# Antibody Fv variants against an FeS cluster biogenesis domain-containing protein

The target was an FeS cluster biogenesis domain-containing protein.

Target sequence (residues unprefixed): MKYLIDAIMDIAKENPDGFTIELSTLLKVEKGFSIAYKETQNCFGVDGLEIVIEHAKRHGNVVGGWLNEDNNLFYFDSVKILEDEREAIRLGIENEQIAIFDLTNLRLIKL

Starting Fv (heavy chain H:, light chain L:, each numbered sequentially): VH: QITLKESGPTLVKPTQTLTLTCTVSGFSETYYEDNWIRQPPGKALEWLGVIDWMDNKLYNAAFMSRLTITKDNSKNQVVLTMNNMDPVDTATYYCARIEYDELLKKKGYWGQGTLVTVSS VL: DIQMTQSPSSLSASVGDRVTITCKASQDIDKKLAWYQQKPGKAPKLLIYDASTRETGVPDRFSGSGYGTDFTFTISSLQPEDIATYFCQQTFKGRSTFGQGTKLEIK

Structure prediction before any mutation:
């Protein structure tokens, strides 16, 4: 746990606009659709990141961070990576997300 | 080991803007979260917001429309700005830091607090 | 917004007694609860974070437990220097809410 938090905080510092990484490897996820889980919405700071990591280990094993440009608040998320856009949209709605992210084309899909 | 000290004490009139500065002295950890917290007389502590080592911020929703927290790293200062002050905002204001050591254990530090009085 | 209900509001005990203070959260906050000690005229001091982890240098007589909504702070054997007000703080997802505090007095 502690070394994961340290590694992810370093990645966040180097990627202030956002990131998506696989926990087992700490490598960037560059393809597919990223859908945040409802349970980790609005997680901030070290305390928020710990919640995100624990959730991700039991679910998608992927952690993201993103900057809300409207208010300049940065959040951590537990995410699921899917290849199919229709399933990704459905899961995003199920998780009450306002958007999902297309990692392949680097675009936000509003829901 | 660090110490924190809030500016003040401060007297402001209703509708004026409060500005408080927290000066951090000593050797700081790489990872930290700086908080502003207030305590109205005879009432519970009330969290106002946080700014972290990357300048990311989070505010209490009740104050978000009139609250700004910024840092000046060249001066080791954390600044609270609160617009449109009202007598109910009279309180002792604290800056507080949580630092994370190399094992990510928390170390908590609080300033002595500063009285802010809002009165005509 | 997460409400923290702390009890009792005040408490009187003898040196050597076991003291128990509780906090209840209005929703599940995982283990994200801290306990603070505030002596008269001083700033609060962090004692326990993540429900049960003592900050470095905090005496073993201070302990915490709980998960979810119900949290307990214990002083196993009260000492004269433990006169203070004690507060819980939730830090779930990086936001914070404080309990109203418990004023501890020694008989």
């Amino acid at each position: 746990m502690k070394y994961l938090i340290d590694a992810i905080m370093d990645i966040a510092k180097e990627n202030p606009d956002g990131f998506t990484i696989e926990l087992s490897t700490l490598l960037k996820v560059e393809k597919g659709f990223s859908i945040a889980y409802k349970e980790t919405q609005n997680c901030f700071g070290v305390d928020g990141l710990e919640i995100v990591i624990e959730h991700a280990k039991r679910h998608g094993n992927v952690v993201g961070g993103w900057l809300n440009e409207d208010n300049n608040l940065f959040y951590f998320d537990s995410v699921k990576i899917l290849e199919d856009e229709r399933e990704a949209i459905r899961l995003g709605i199920e998780n009450e997300q306002i958007a999902i992210f297309d990692l392949t084309n680097l675009r936000l899909i509003k829901l | 080991q660090i110490t924190l000290k809030e500016s003040g004490p401060t007297l402001v009139k209703p509708t004026q803007t409060l500005t408080l500065t927290c000066t951090v002295s000593g050797f700081s950890e790489t990872y930290y979260e700086d908080n502003w917290i207030r305590q109205p007389p005879g009432k519970a502590l009330e969290w106002l917001g946080v700014i972290d080592w990357m300048d990311n911020k989070l505010y209490n929703a009740a104050f978000m429309s009139r609250l700004t927290i910024t840092k000046d790293n060249s001066k080791n200062q954390v600044v609270l700005t609160m617009n449109n002050m009202d007598p109910v905002d009279t309180a002792t204001y604290y800056c507080a830091r949580i630092e994370y050591d190399e094992l990510l254990k928390k170390k908590g530090y609080w300033g002595q607090g500063t009285l802010v009085t809002v009165s005509s | 917004d997460i409400q923290m209900t702390q009890s009792p509001s005040s408490l009187s005990a003898s040196v050597g007694d076991r003291v128990t203070i509780t906090c209840k959260a209005s929703q599940d906050i995982d283990k994200k609860l801290a306990w603070y000690q505030q002596k008269p005229g001083k700033a609060p001091k962090l004692l326990i974070y993540d429900a049960s982890t003592r900050e470095t240098g905090v005496p073993d007589r201070f302990s915490g437990s709980g998960y979810g909504t119900d949290f307990t702070f214990t002083i196993s054997s009260l000492q004269p220097e433990d006169i203070a007000t004690y507060f819980c703080q939730q830090t779930f997802k990086g936001r914070s809410t404080f309990g109203q505090g418990t004023k501890l007095e020694i008989k």

All structures and binding changes here were computed predictions, not experimental observations.

## Mutant 1: H:N56Y and L:K32F

H:N56 in CDR-H2 rested against F44, while L:K32 in CDR-L1 touched I51 and formed salt bridges with D47 and E50. In predicted binding, the pair was an improvement over the starting design, and this mutant became the parent.

H:Y56 reached both F44 and F74, and L:F32 lay against D47, E50 and I51. Added aromatic contact may have outweighed the lost salt bridges, though neither substitution was tested alone.

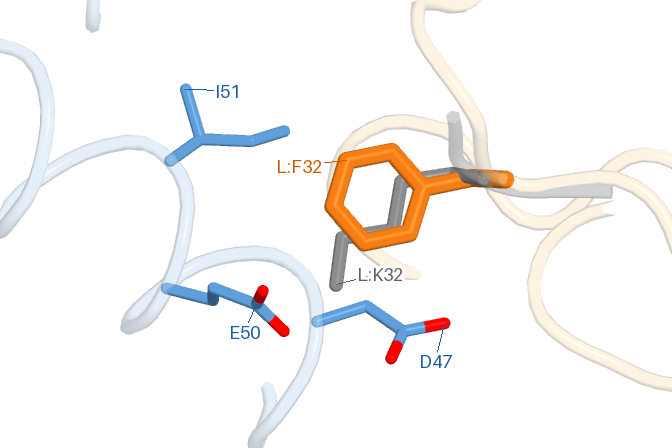
L:K32F beside D47, E50 and I51, with the old side chain gray, the new one orange and target residues blue. Each close-up shows one of several predicted models, with close polar atoms joined by dashes; the discussion ignores those that don't recur across predictions.

## Mutant 2: H:L58H and L:T91D

H:L58 in CDR-H2 touched F44, and L:T91 in CDR-L3 hydrogen-bonded to D47. Relative to the parent, the substitutions made the modelled interaction far weaker and were dropped.

No reliable pose emerged. A carboxylate beside D47 could have been repelled, and histidine may have suited F44 less well than leucine.

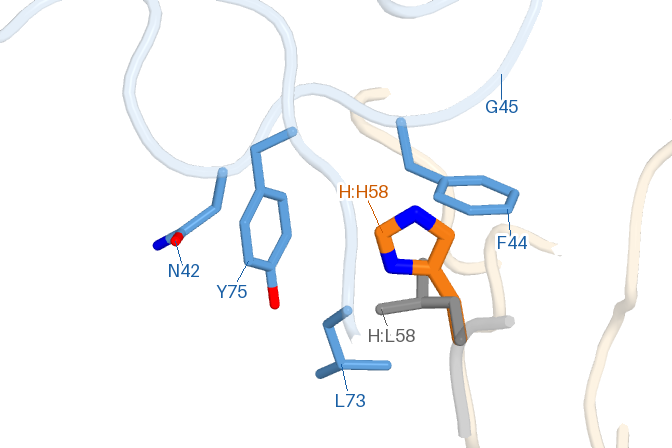
H:L58H laid onto the parent's pose, with N42, F44, G45, L73 and Y75.

## Mutant 3: H:M54L and L:F32N

H:M54 in CDR-H2 contacted A12 and K13, while L:F32 covered D47, E50 and I51. The pair seemed to diminish predicted affinity sharply, so the parent stayed.

The complex could not be modelled confidently. Loss of the ring over I51 was one plausible cause, and a poor fit of branched leucine another.

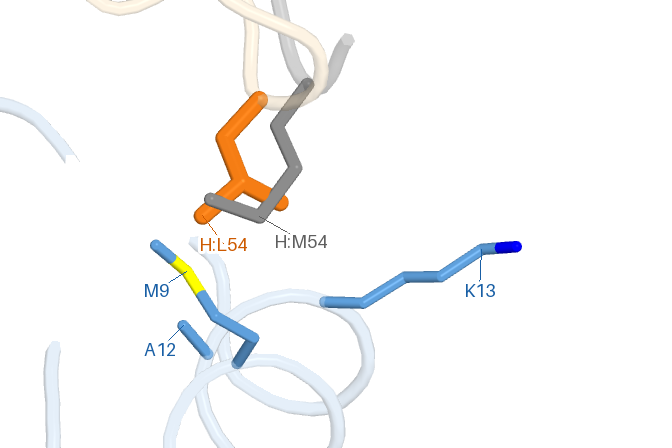
H:M54L superimposed on the parent's pose near M9, A12 and K13.

## Mutant 4: H:W53V and L:D50H

H:W53 in CDR-H2 leaned on M9 and K13, and L:D50 in CDR-L2 sat near the like charges of D47 and E50. In computed binding, the pair was neither a gain nor a loss, and it was not kept.

H:V53 made no lasting contact, whereas L:H50 hydrogen-bonded to D47. Relief of repulsion may have offset the lost packing.

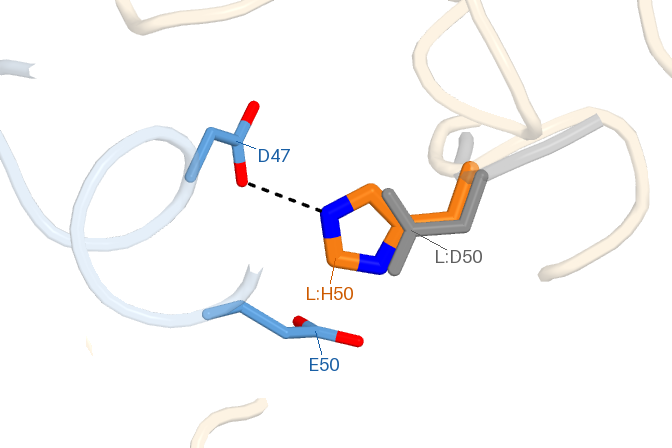
L:D50H beside D47 and E50.

## Mutant 5: H:W53F and L:D30Q

H:W53 touched M9 and K13, while L:D30 in CDR-L1 had no stable target contact. The substitutions made the predicted interaction stronger than the parent's, and both were carried forward.

H:F53 kept M9, and L:Q30 grazed I51. A smaller ring may have sufficed at M9, and removing a negative charge may have helped near an acidic surface. Their contributions could not be separated.

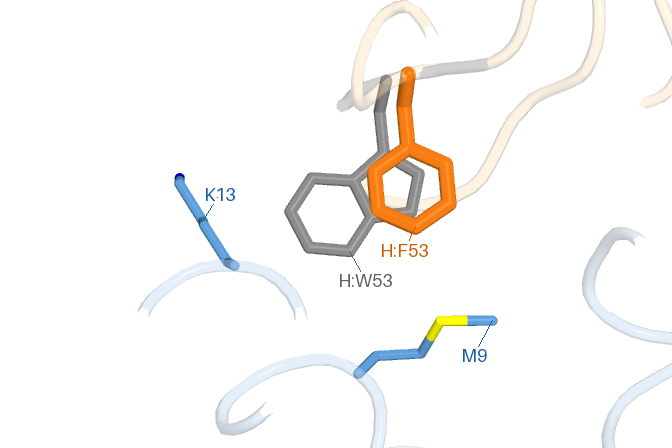
H:W53F with M9 and K13.

## Mutant 6: H:Y56N and H:L58A

H:Y56 contacted F44, L67 and F74, and H:L58 contacted F44 and Y75. The pair seemed to leave predicted affinity intact, and the parent was retained.

Both smaller residues still reached F44, and H:N56 also kept F74, which suggested that bulk here was dispensable.

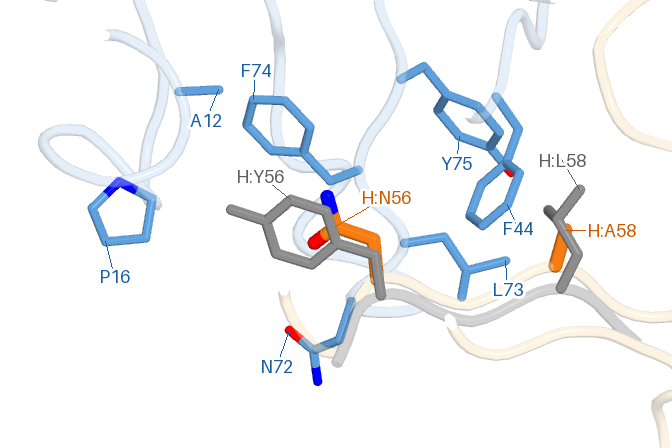
H:Y56N and H:L58A among target residues including F44, L73, F74 and Y75.

## Mutant 7: H:Y56D and H:K106Q

H:Y56 lay against F44, L67 and F74, while H:K106 in CDR-H3 formed a salt bridge with D47. For modelled binding, this was a large step backward from the parent, and it was discarded.

No dependable pose was found. Glutamine could not supply the salt bridge, and aspartate would have brought charge to a hydrophobic patch. Either could have been costly.

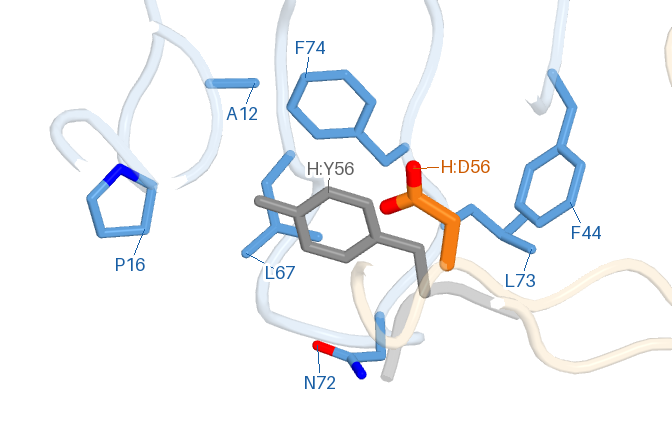
H:Y56D overlaid on the parent's pose, with neighbours including F44, L67 and F74.

## Mutant 8: H:E33P and L:K93N

H:E33 in CDR-H1 hydrogen-bonded to the V46 backbone. L:K93 in CDR-L3 bonded to the backbones of E39 and Q41, touched T40, N42 and C43, and shared a main-chain hydrogen bond with F44. The substitutions made the computed interaction far weaker than the parent's, and neither was kept.

The binding pose was uncertain. Asparagine was probably too short to replace lysine, and proline may have distorted its own loop.

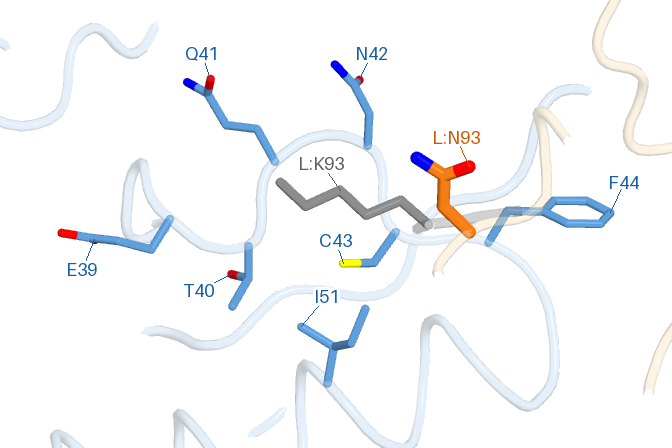
L:K93N placed on the parent's pose beside E39 through F44 and I51.

## Mutant 9: H:Y56N and L:T53N

H:Y56 touched F44, L67 and F74, whereas L:T53 in CDR-L2 had no persistent contact. The pair seemed to enhance predicted affinity, and this mutant became the parent.

H:N56 met L73 and hydrogen-bonded to the F74 backbone, while L:N53 stayed unengaged. H:F53 gained V46 and H:M54 gained F74, but H:E33 lost its backbone bond and approached the like-charged D47. CDR-H2 may have settled more favorably. However, H:Y56N had brought no gain alongside H:L58A, so its effect possibly depended on that leucine.

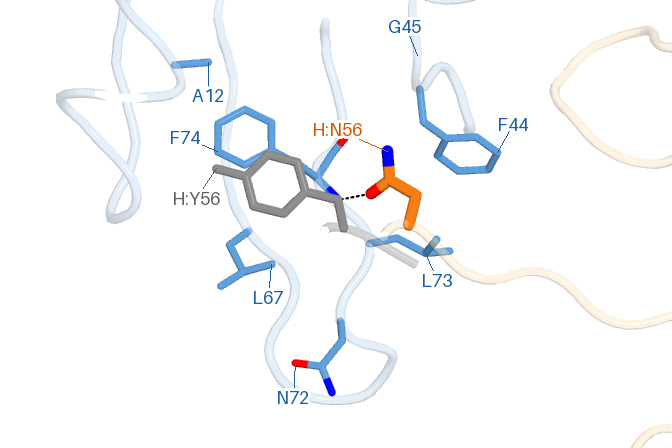
H:Y56N with surrounding residues including F44, L67, L73 and F74.

## Mutant 10: H:E102D and L:K31Y

H:E102 in CDR-H3 brushed K2, and L:K31 in CDR-L1 formed a salt bridge with E50. In predicted binding, the pair was a step backward, and the parent stood.

H:D102 still brushed K2, but L:Y31 only skimmed E50. The lost salt bridge was the likelier cause, although H:L104 also lost contact with I5.

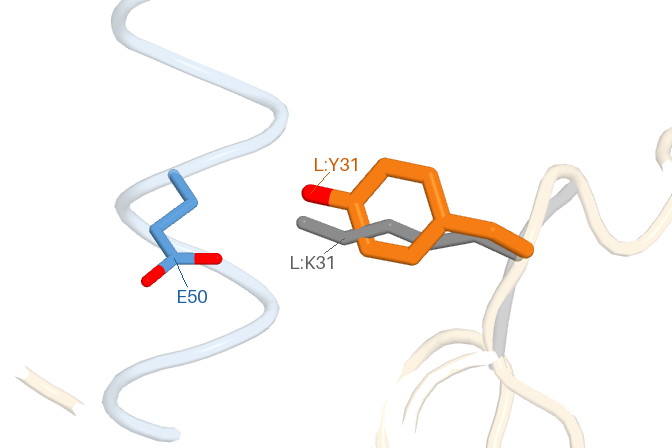
L:K31Y next to E50.

## Mutant 11: H:L104W and L:K93N

H:L104 in CDR-H3 nestled against M1, K2 and I5. L:K93 bonded to the E39 and Q41 backbones and touched N42 and C43. Relative to the parent, the substitutions made the modelled interaction much weaker and were rejected.

H:W104 traded M1 for V46, and L:N93 bonded only to the N42 backbone. Losing lysine's reach into this target loop probably mattered, though tryptophan's bulk may have contributed.

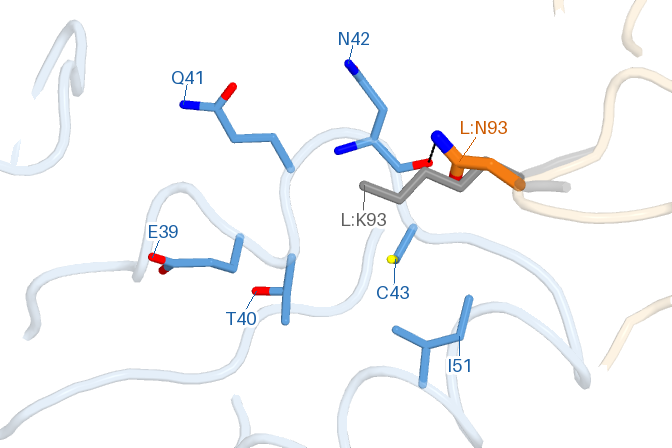
L:K93N alongside E39 through C43 and I51.

## Mutant 12: H:N56E and H:L104I

H:N56 touched L73 and bonded to the F74 backbone, while H:L104 contacted M1, K2 and I5. The pair appeared to reduce computed affinity greatly and was set aside.

H:E56 lay against F44 and F74 without the hydrogen bond, and H:I104 kept only K2. Both a charge beside aromatic rings and isoleucine's different branching could have hurt.

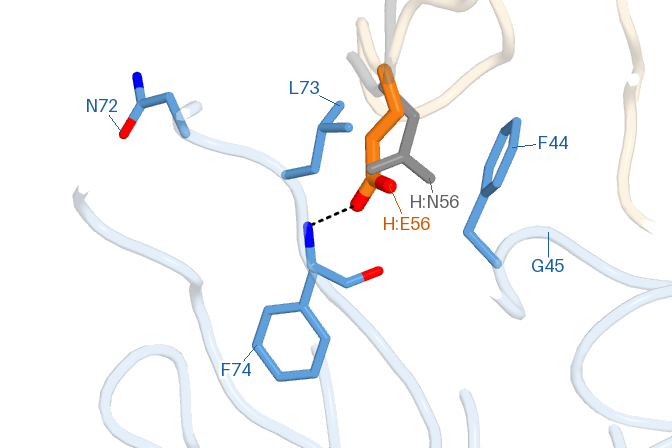
H:N56E with F44, G45, N72, L73 and F74.

## Mutant 13: H:N56V and L:K93N

Both original side chains bonded to target backbone, H:N56 at F74 and L:K93 at E39 and Q41. In expected binding, the mutant was a major step back from the parent and went no further.

H:V56 merely grazed L73, as L:N93 did F44. The loss of hydrogen bonds at two separate sites likely explained the decline.

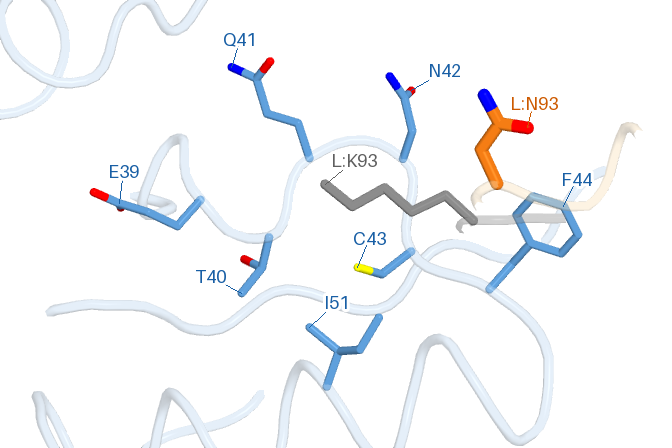
L:K93N near E39 through F44 and I51.

## Mutant 14: H:N56S and L:N53T

H:N56 engaged L73 and the F74 backbone, while L:N53 had no regular target partner. The substitutions made the predicted interaction neither stronger nor weaker, so the parent remained.

H:S56 preserved the backbone bond and touched F44 and F74, and L:T53 stayed unengaged. A small polar side chain apparently could stand in for asparagine.

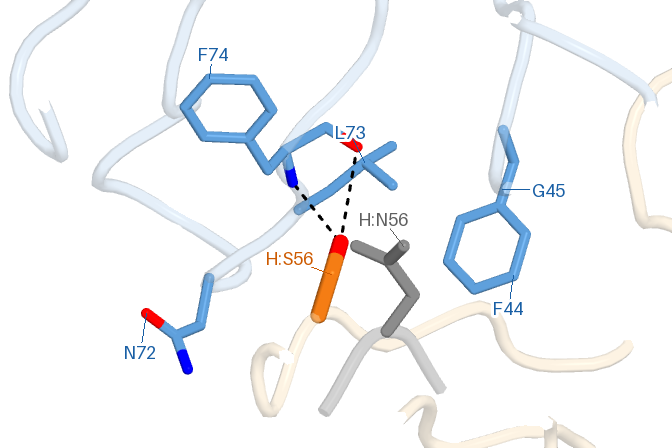
H:N56S beside F44, G45, N72, L73 and F74.

## Mutant 15: H:L104Q and L:F92V

H:L104 contacted M1, K2 and I5, and L:F92 in CDR-L3 rested on I51. The pair seemed to diminish modelled affinity severely and was not adopted.

H:Q104 retained only K2, and L:V92 scarcely reached I51. Thinner hydrophobic contact with two target helices was the probable reason.

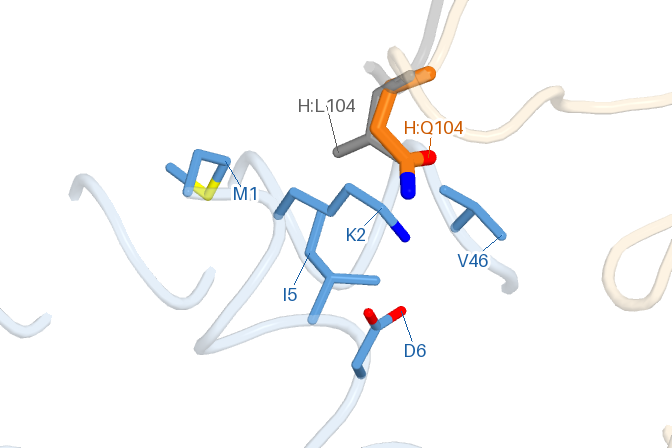
H:L104Q with M1, K2, I5, D6 and V46.

## The final design and what the predictions favored

Mutant 9 was the best overall, with far better predicted binding than the start. It carried H:W53F, L:D30Q, L:K32F and L:T53N, with H:N56 restored.

Final sequence: VH: QITLKESGPTLVKPTQTLTLTCTVSGFSETYYEDNWIRQPPGKALEWLGVIDFMDNKLYNAAFMSRLTITKDNSKNQVVLTMNNMDPVDTATYYCARIEYDELLKKKGYWGQGTLVTVSS VL: DIQMTQSPSSLSASVGDRVTITCKASQDIQKFLAWYQQKPGKAPKLLIYDASNRETGVPDRFSGSGYGTDFTFTISSLQPEDIATYFCQQTFKGRSTFGQGTKLEIK

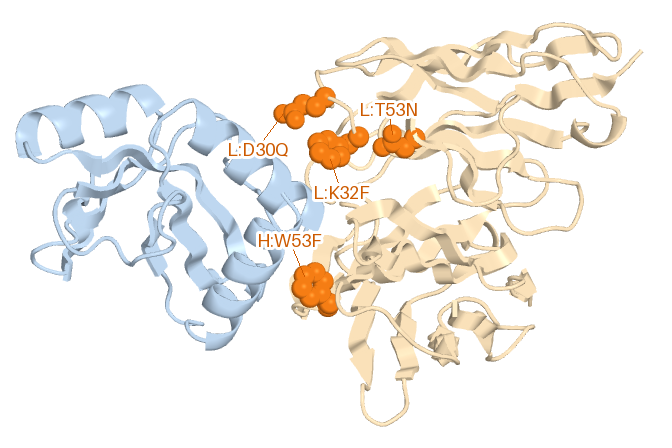
The whole final complex, with the target pale blue, the binder pale orange and side chains differing from the start as orange spheres.

Because substitutions came in pairs, preferences at single positions remained inferences. The predictions favored lysines at H:K106 and L:K31, opposite D47 and E50, and the long hydrogen-bond donor L:K93 against the E39 and Q41 backbones. They also favored aromatic rings at L:F32 and L:F92 over I51 and at H:F53 against M9, with leucine at H:L104 beside M1, K2 and I5. At H:N56, a small neutral side chain able to bond to the F74 backbone fitted well. H:Y31 and H:Y100 contributed packing and hydrogen bonds but were never varied.

The changes to avoid, each seen in mutants with much weaker predicted binding, were added negative charge near D47, acidic replacements for H:N56, a shorter residue in place of L:K93, and reduced hydrophobic cover over I51 or the target's N-terminus.